# Fitting a nanobody to a thioredoxin-like surface

A surface that mixes hydrophobic side chains, exposed backbone and charge asks several things of a binder at once: it must cover the greasy parts, supply hydrogen-bond partners and accommodate the charges. The site here is such a surface, built largely from loops, on a thioredoxin-like fold domain-containing protein from a Chloroflexota bacterium. The binder is a nanobody of 118 residues.

Target sequence: MIQIKILSYKSPQRYAVRRTLTAAQNELQKTCPAMAVEVSEVKQLSEMLTYTPVVILPSLVINEKLVCIGRFPRKDEVITWLQEAMTRQD

Starting nanobody: QVQLQESGGGLVQPGGSLRLSCIASGRTSSLFDVGWFRQVPGKERTFVSGINLRYGGTYYVNSVKGRFTISRDRAKNTVYLQMNSLKPEDTAVYYCAALDVEEEENYWGQGTQVTVSS

Predicted complex (target, then binder):
């Protein structure tokens, strides 16, 4: 199970990031049907600080790794990060 | 409102050094974090280094660890990025950004050009 956390105070930012994550998942599901992903949102500073010492938003965490800081991810980047996360699991 | 102004960019040879400054003005009491980002034409802005203004914690991406040092002067509302052992791949426009926790907004400077060329 790949754990994805979206760090942002603002619903429009979280929605935009979720749309990109969904697009990447849909593309990867075609070649990796066993891929399992759970997406959650982090909306409070105290919890954000458990993932990053520096909070510039939006940010994205995949399996405890801070992969994107202070910007919106691109679909191709998310595909790469998910592929890397699957490799590390097995 | 918060305004950020970068300075200290310029042209240097490989192996050289520059010190960037980010001066914050306006309503600065709710600023929590300051980060440096850089952008090469045609690519998105990416994170370089950051500092937590309350606790002093710092963070660096792997490509700059050991070469760059972020620091601050509380009295001047200024964050510095000391860049040593500069490489051509460090060439970019450098931006500072700040998180305002009361407004829940990032504020950005206008950027300063750093060019590392032999």
């Amino acid at each position: 199970m790949i754990q994805i956390k979206i760090l942002s105070y603002k619903s429009p930012q979280r929605y935009a990031v979720r749309r990109t994550l969904t697009a990447a998942q849909n593309e990867l599901q075609k070649t990796c049907p066993a891929m399992a992903v759970e997406v959650s949102e982090v909306k409070q500073l105290s919890e954000m600080l458990t993932y990053t010492p520096v909070v510039i938003l939006p940010s994205l965490v995949i399996n405890e790794k801070l992969v994107c800081i202070g910007r919106f991810p691109r679909k191709d980047e998310v595909i790469t990060w998910l592929q890397e996360a699957m490799t590390r699991q097995d | 409102q918060v305004q950020l102004q970068e300075s200290g960019g310029g042209l240097v040879q490989p192996g050289g050094s520059l010190r960037l400054s980010c001066i914050a003005s306006g309503r600065t009491s709710s600023l929590f974090d300051v980060g440096w980002f850089r952008q090469v034409p045609g690519k998105e802005r990416t994170f370089v280094s950051g500092i937590n203004l309350r606790y002093g914690g710092t963070y660096y991406v792997n490509s700059v660890k050991g070469r760059f040092t972020i620091s601050r002067d509380r009295a001047k509302n200024t964050v510095y990025l000391q860049m040593n052992s500069l490489k051509p791949e460090d060439t970019a426009v450098y931006y500072c950004a700040a998180l305002d926790v009361e407004e829940e907004e990032n504020y950005w400077g206008q950027g300063t050009q750093v060019t590392v060329s032999s």

Numbering runs sequentially along each chain and follows no antibody scheme. All structures and changes in binding are computed predictions, and none is confirmed by measurement.

At the start, the binder's CDR1 meets the target's helical Leu45 and Leu49 and the loop residues Val54 and Val55. Tyr59 of CDR2 and the framework's Phe37 and Phe47 gather around target Ile69, while CDR3 reaches Tyr9, Lys10, Val55 and Leu57. Framework Glu44 forms salt bridges with target Arg71 and Arg74. Each variant makes one mutation in the running best, which is initially this design.

## 1. Ala98 to Asn

Next to the running best, the Ala98 to Asn variant is predicted to bind far worse. Ala98, in the binder's CDR3, only grazes target Ile56, and with Asn the complex has no reliable pose. A larger, polar group may be hard to house beside that hydrophobic side chain. Ala stays.

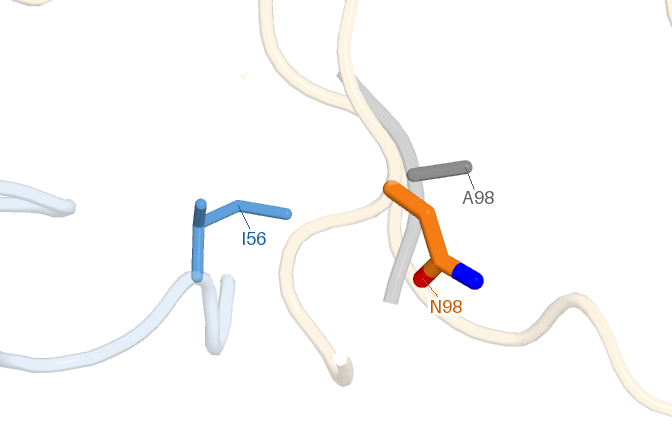
Ala98 to Asn near target Ile56, laid onto the earlier design's pose, with the old side chain gray, the new one orange and target residues blue. Only one of the repeated predictions is pictured each time, with dashes for its possible hydrogen bonds; the text goes by what most predictions agree on, which may be fewer bonds.

## 2. Phe32 to Ala

Predicted binding falls sharply after Phe32 to Ala. The CDR1 ring lies against target Leu45 and Leu49, whereas the Ala variant cannot be placed with confidence. A methyl group is probably too short to cover this greasy helical patch, and Phe is retained.

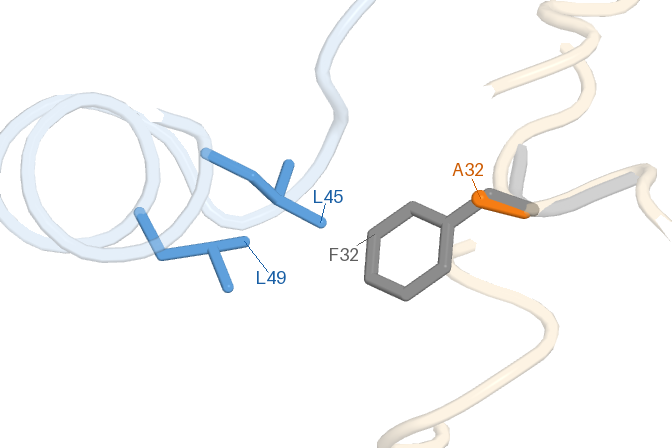
Phe32 to Ala, with target Leu45 and Leu49.

## 3. Asn106 to Tyr

The binder carrying Asn106 to Tyr roughly matches the running best in predicted binding. Asn106, in CDR3, hydrogen-bonds to the backbone of target Leu57. Tyr preserves that bond, adds one to the Val55 backbone and leans on Leu57, while binder Phe47 picks up target Ile56. However, binder Glu44 loses its packing against Arg71 and its salt bridges to Arg71 and Arg74. Gains and losses may cancel, and Asn remains.

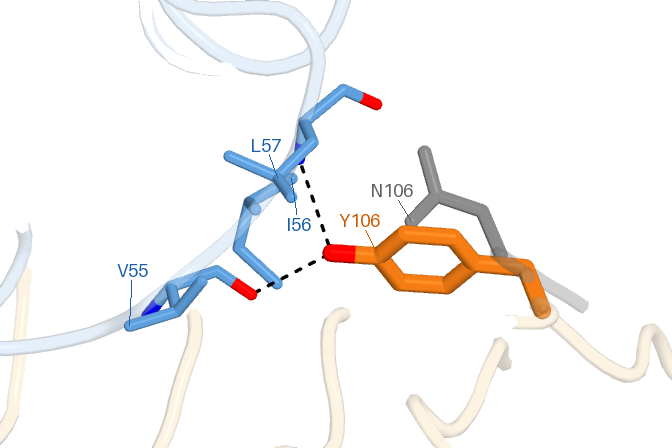
Asn106 to Tyr, with target Val55, Ile56 and Leu57.

## 4. Asp33 to Trp

With Asp33 to Trp, the binder is expected to bind much more weakly. Asp33, in CDR1, nestles against target Val54 and Val55 and hydrogen-bonds to the Val55 backbone. Trp gives no trustworthy pose, plausibly because an indole cannot fit so close to the target's main chain. The mutation is dropped.

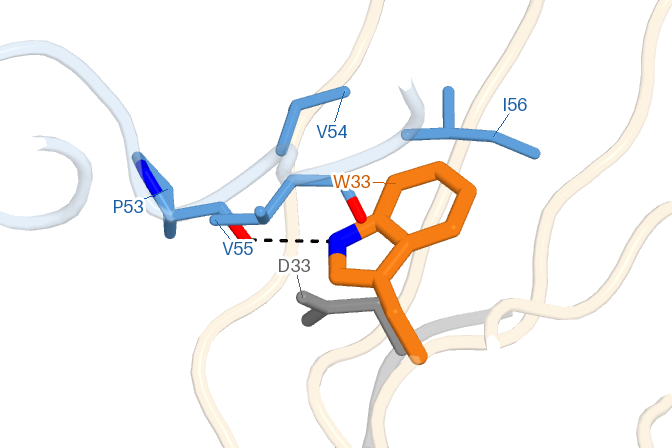
Asp33 to Trp, with target Pro53, Val54, Val55 and Ile56.

## 5. Phe32 to Arg

For Phe32 to Arg, computed binding stays about level. Arg holds on to target Leu45 but lets go of Leu49. Its long aliphatic stem can presumably stand in for part of the ring, as Ala could not, so reach may matter more here than aromaticity. With nothing gained, Phe stays.

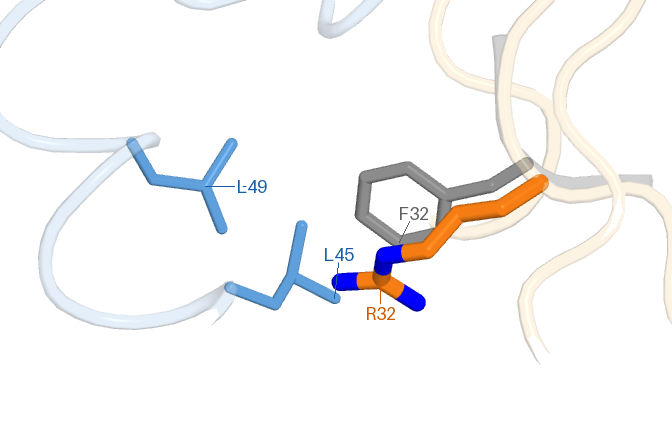
Phe32 to Arg, with target Leu45 and Leu49.

## 6. Gly50 to Pro

Against the running best, the Gly50 to Pro variant is predicted to bind far worse. Gly50, in CDR2, just brushes target Val54, and the Pro variant finds no dependable pose. Proline adds bulk, restricts the backbone and removes an amide hydrogen, any of which could disturb this spot. Gly is kept.

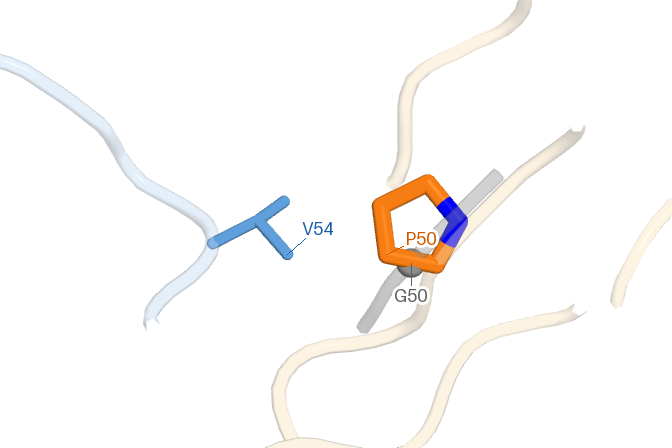
Gly50 to Pro, with target Val54.

## 7. Tyr59 to Leu

Predicted binding improves after Tyr59 to Leu. The CDR2 tyrosine spans target Pro53, Leu66 and Ile69; Leu gives these up and settles against Val54. A compact aliphatic group may fit beside that valine more comfortably than the ring fits its broader patch, although the contacts alone do not explain the gain. This variant becomes the running best.

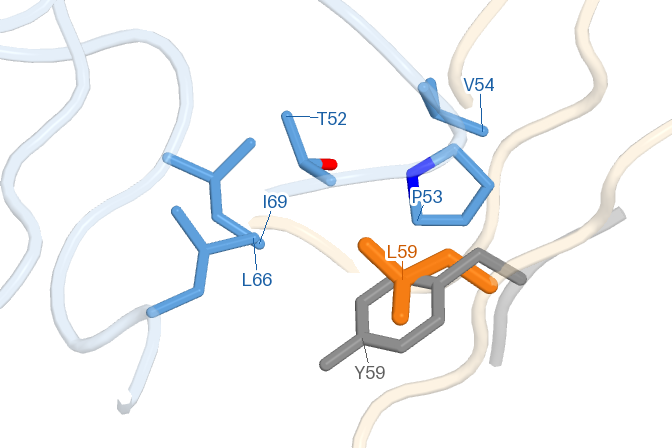
Tyr59 to Leu, with target Pro53, Val54, Leu66 and Ile69.

## 8. Asp33 to Tyr

The binder carrying Asp33 to Tyr falls far short of the running best in predicted binding. Tyr still touches target Val54 and Val55 and extends to Leu45 and Leu49, but the hydrogen bond to the Val55 backbone disappears. The extra hydrophobic contact does not compensate, and, as with Trp, crowding is a likely cause. Asp remains.

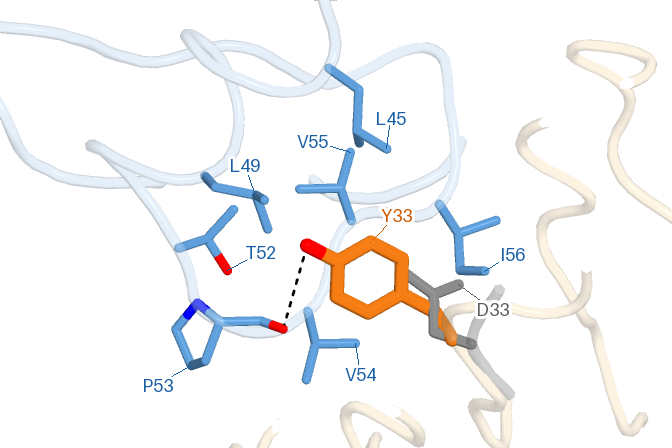
Asp33 to Tyr, with target Leu45, Leu49, Val54 and Val55.

## 9. Leu59 to Arg

With Leu59 to Arg, the binder is expected to bind less well. The side chain leaves target Val54 for Leu66, bringing a positive charge to a hydrophobic area without forming a salt bridge. Both Tyr and Arg reach Leu66 and both trail Leu, which suggests that Val54 is the more useful partner. Leu is retained.

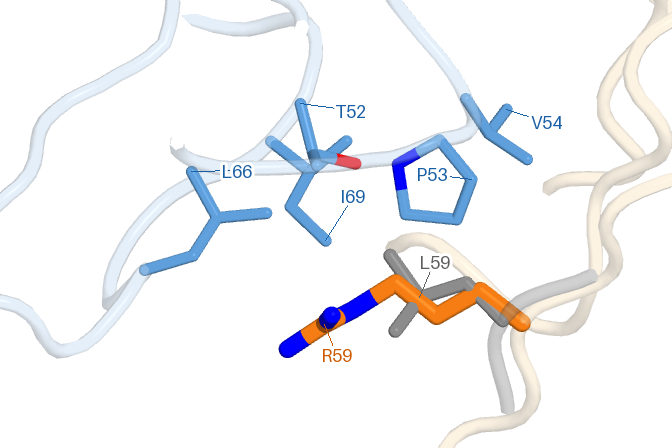
Leu59 to Arg, with target Val54 and Leu66.

## 10. Asp33 to Glu

For Asp33 to Glu, computed binding drops steeply. Glu makes the same contacts as Asp, lying against target Val54 and Val55 and hydrogen-bonding to the Val55 backbone, so these offer no explanation. One possibility is that the extra methylene forces a strained fit, or pushes the charge further into nonpolar surroundings. The mutation is not kept.

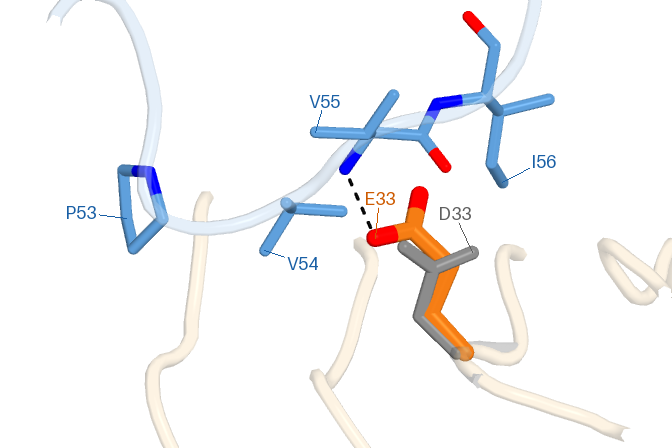
Asp33 to Glu, with target Val54 and Val55.

## 11. Gly50 to Leu

Next to the running best, the Gly50 to Leu variant is predicted to bind much more weakly. Where Gly hardly meets target Val54, Leu presses against Val54 and Ile56, and binder Asn106 also gains contact with Ile56. Meanwhile binder Asn52 loses a hydrogen bond to the backbone of target Pro53. Taken with Pro, this suggests that added bulk here upsets the close approach of CDR2. Gly stays.

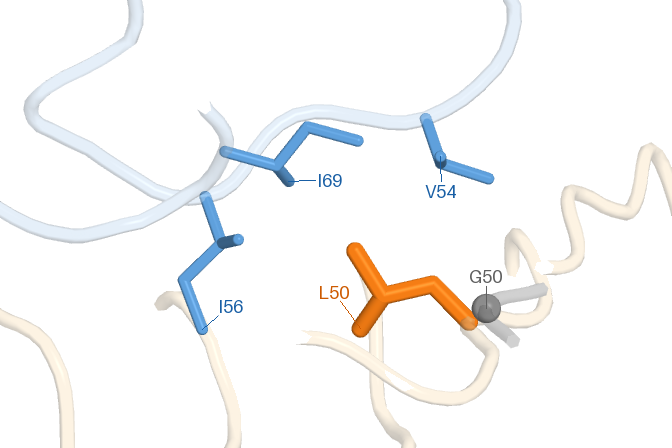
Gly50 to Leu, with target Val54, Ile56 and Ile69.

## 12. Leu99 to Phe

Predicted binding is essentially unchanged after Leu99 to Phe. This CDR3 side chain trades target Val55 for Tyr9 and Leu57, apparently one hydrophobic resting place for another. The bond from binder Asn52 to the Pro53 backbone is lost here too, so its loss alone probably does not account for the Gly50 to Leu result. Leu remains.

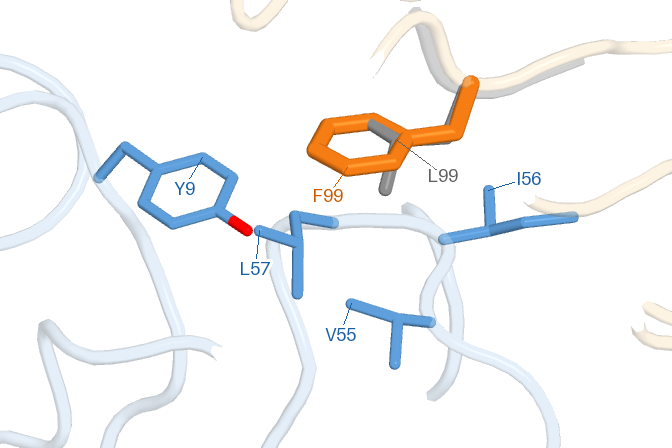
Leu99 to Phe, with target Tyr9, Val55 and Leu57.

## 13. Ala97 to Arg

The binder carrying Ala97 to Arg lags far behind the running best in predicted binding. Ala97, at the base of CDR3, skims target Ile56, and Arg does no more than skim Ile56 and Leu57. Binder Phe47 gains contact with Ile56, but Phe37 comes off target Gly70, and Glu44 stops packing against Arg71 while also moving away from the like-charged Glu77. The long side chain seems to shift the framework without earning a firm contact, and Ala is kept.

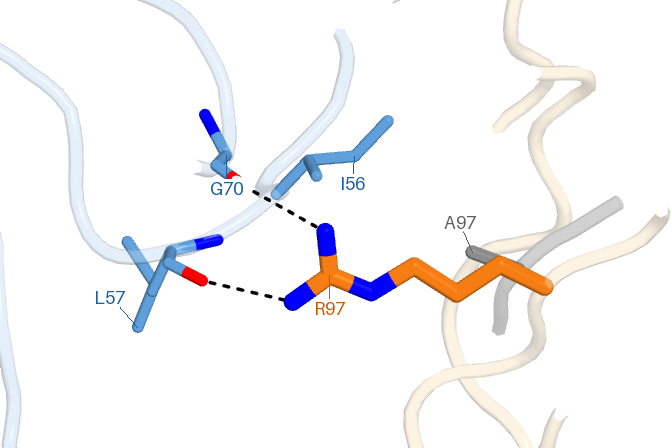
Ala97 to Arg, with target Ile56, Leu57 and Gly70.

## 14. Leu99 to Tyr

With Leu99 to Tyr, the binder is expected to bind worse. Tyr rests on target Tyr9, with neither Leu's contact to Val55 nor Phe's to Leu57. Since Phe is tolerated, the hydroxyl is the likely difficulty, perhaps steering the ring away from those aliphatic residues. Leu stays.

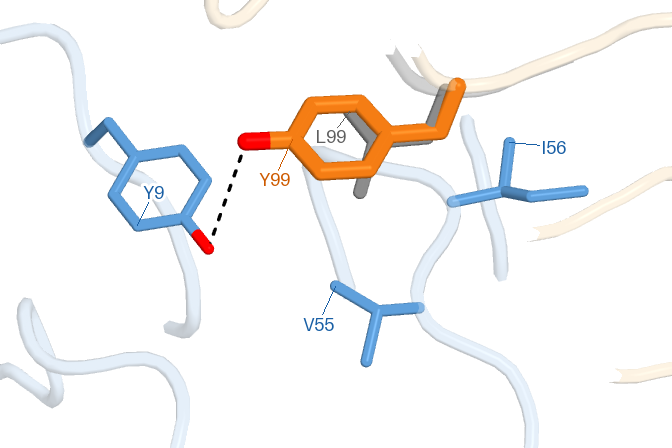
Leu99 to Tyr, with target Tyr9, Val55 and Ile56.

## 15. Asp33 to Ser

For Asp33 to Ser, computed binding rises markedly. Ser gives up target Val54 but still touches Val55 and hydrogen-bonds to its backbone. A small, neutral hydroxyl can plausibly supply that bond without crowding the loop or paying to strip water from a carboxylate, a reading that also fits Trp, Tyr and Glu. This variant, which also carries Leu59, becomes the running best.

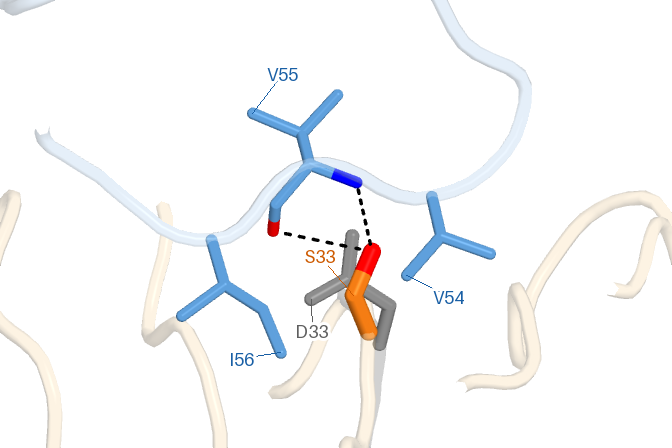
Asp33 to Ser, with target Val54, Val55 and Ile56.

## 16. Ser33 to Arg

Against the running best, the Ser33 to Arg variant is predicted to bind far worse. Ser's snug hydrogen bond and contact with target Val55 give way to a complex with no credible pose. Long side chains of either charge have now fared badly here, which points to limited room. Ser is retained.

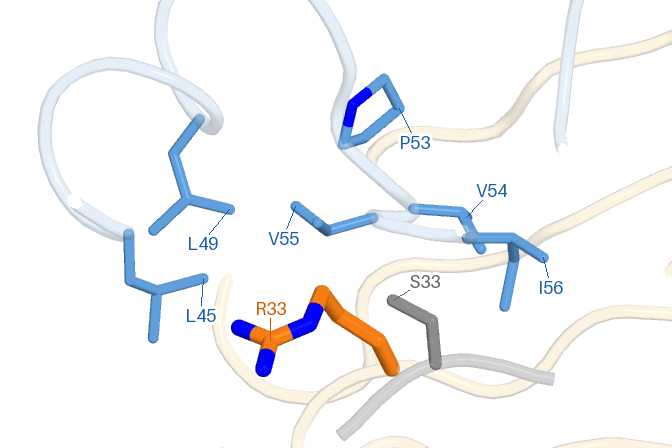
Ser33 to Arg, with target Leu45, Leu49, Val54 and Val55.

## 17. Phe32 to Leu

Predicted binding is about the same after Phe32 to Leu. Leu keeps target Leu45 and exchanges Leu49 for Val55. Phe, Arg and Leu all reach Leu45, so covering that residue appears to be this position's main job. Phe stays.

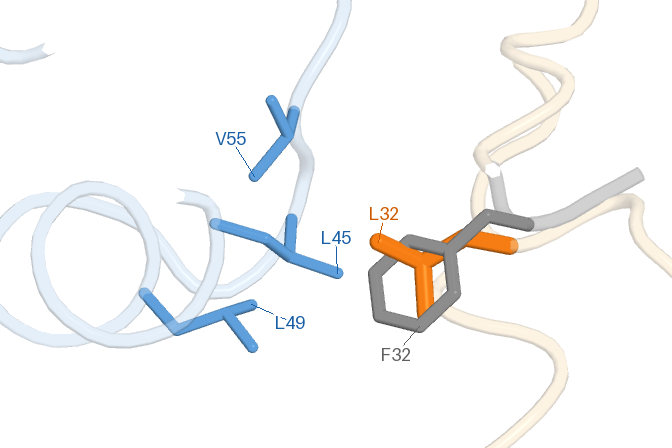
Phe32 to Leu, with target Leu45, Leu49 and Val55.

## What this target wants from a binder

The best design overall carries Tyr59 to Leu and Asp33 to Ser. It has a confidently modelled interface and is predicted to bind far better than the starting nanobody.

Final nanobody: QVQLQESGGGLVQPGGSLRLSCIASGRTSSLFSVGWFRQVPGKERTFVSGINLRYGGTLYVNSVKGRFTISRDRAKNTVYLQMNSLKPEDTAVYYCAALDVEEEENYWGQGTQVTVSS

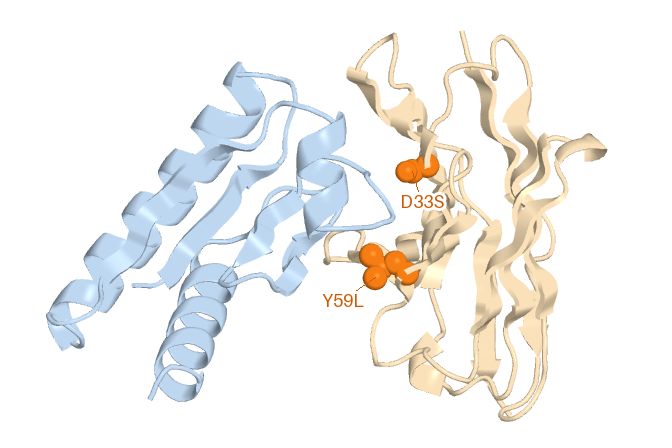
The final complex, with the target pale blue, the binder pale orange and the changed side chains, Ser33 and Leu59, as orange spheres.

The predictions favor a close fit along the target loop from Pro53 to Leu57. Binder Asn52, Ser33 and Asn106 hydrogen-bond to the backbone of Pro53, Val55 and Leu57 respectively. Position 33 is especially sensitive and does best with a small, neutral hydrogen-bonding group, while position 106 accepts Asn or Tyr.

Around these bonds, the models favor nonpolar cover. The binder needs a side chain at 32 long enough to reach target Leu45, a compact aliphatic one at 59 against Val54, and Leu or Phe at 99 near Tyr9. Framework Phe37 and Phe47 cover target Ile69, and binder Glu44 and Glu105 pair with the target's Arg71, Arg74 and Lys10, although none of these binder positions is tested directly.

The predictions argue against anything large or charged at binder position 33, Ala at 32, Arg at 59 and Tyr at 99. They also favor leaving Gly50, Ala97 and Ala98 small, since every enlargement tried there is heavily penalized, even when it adds contact with the target.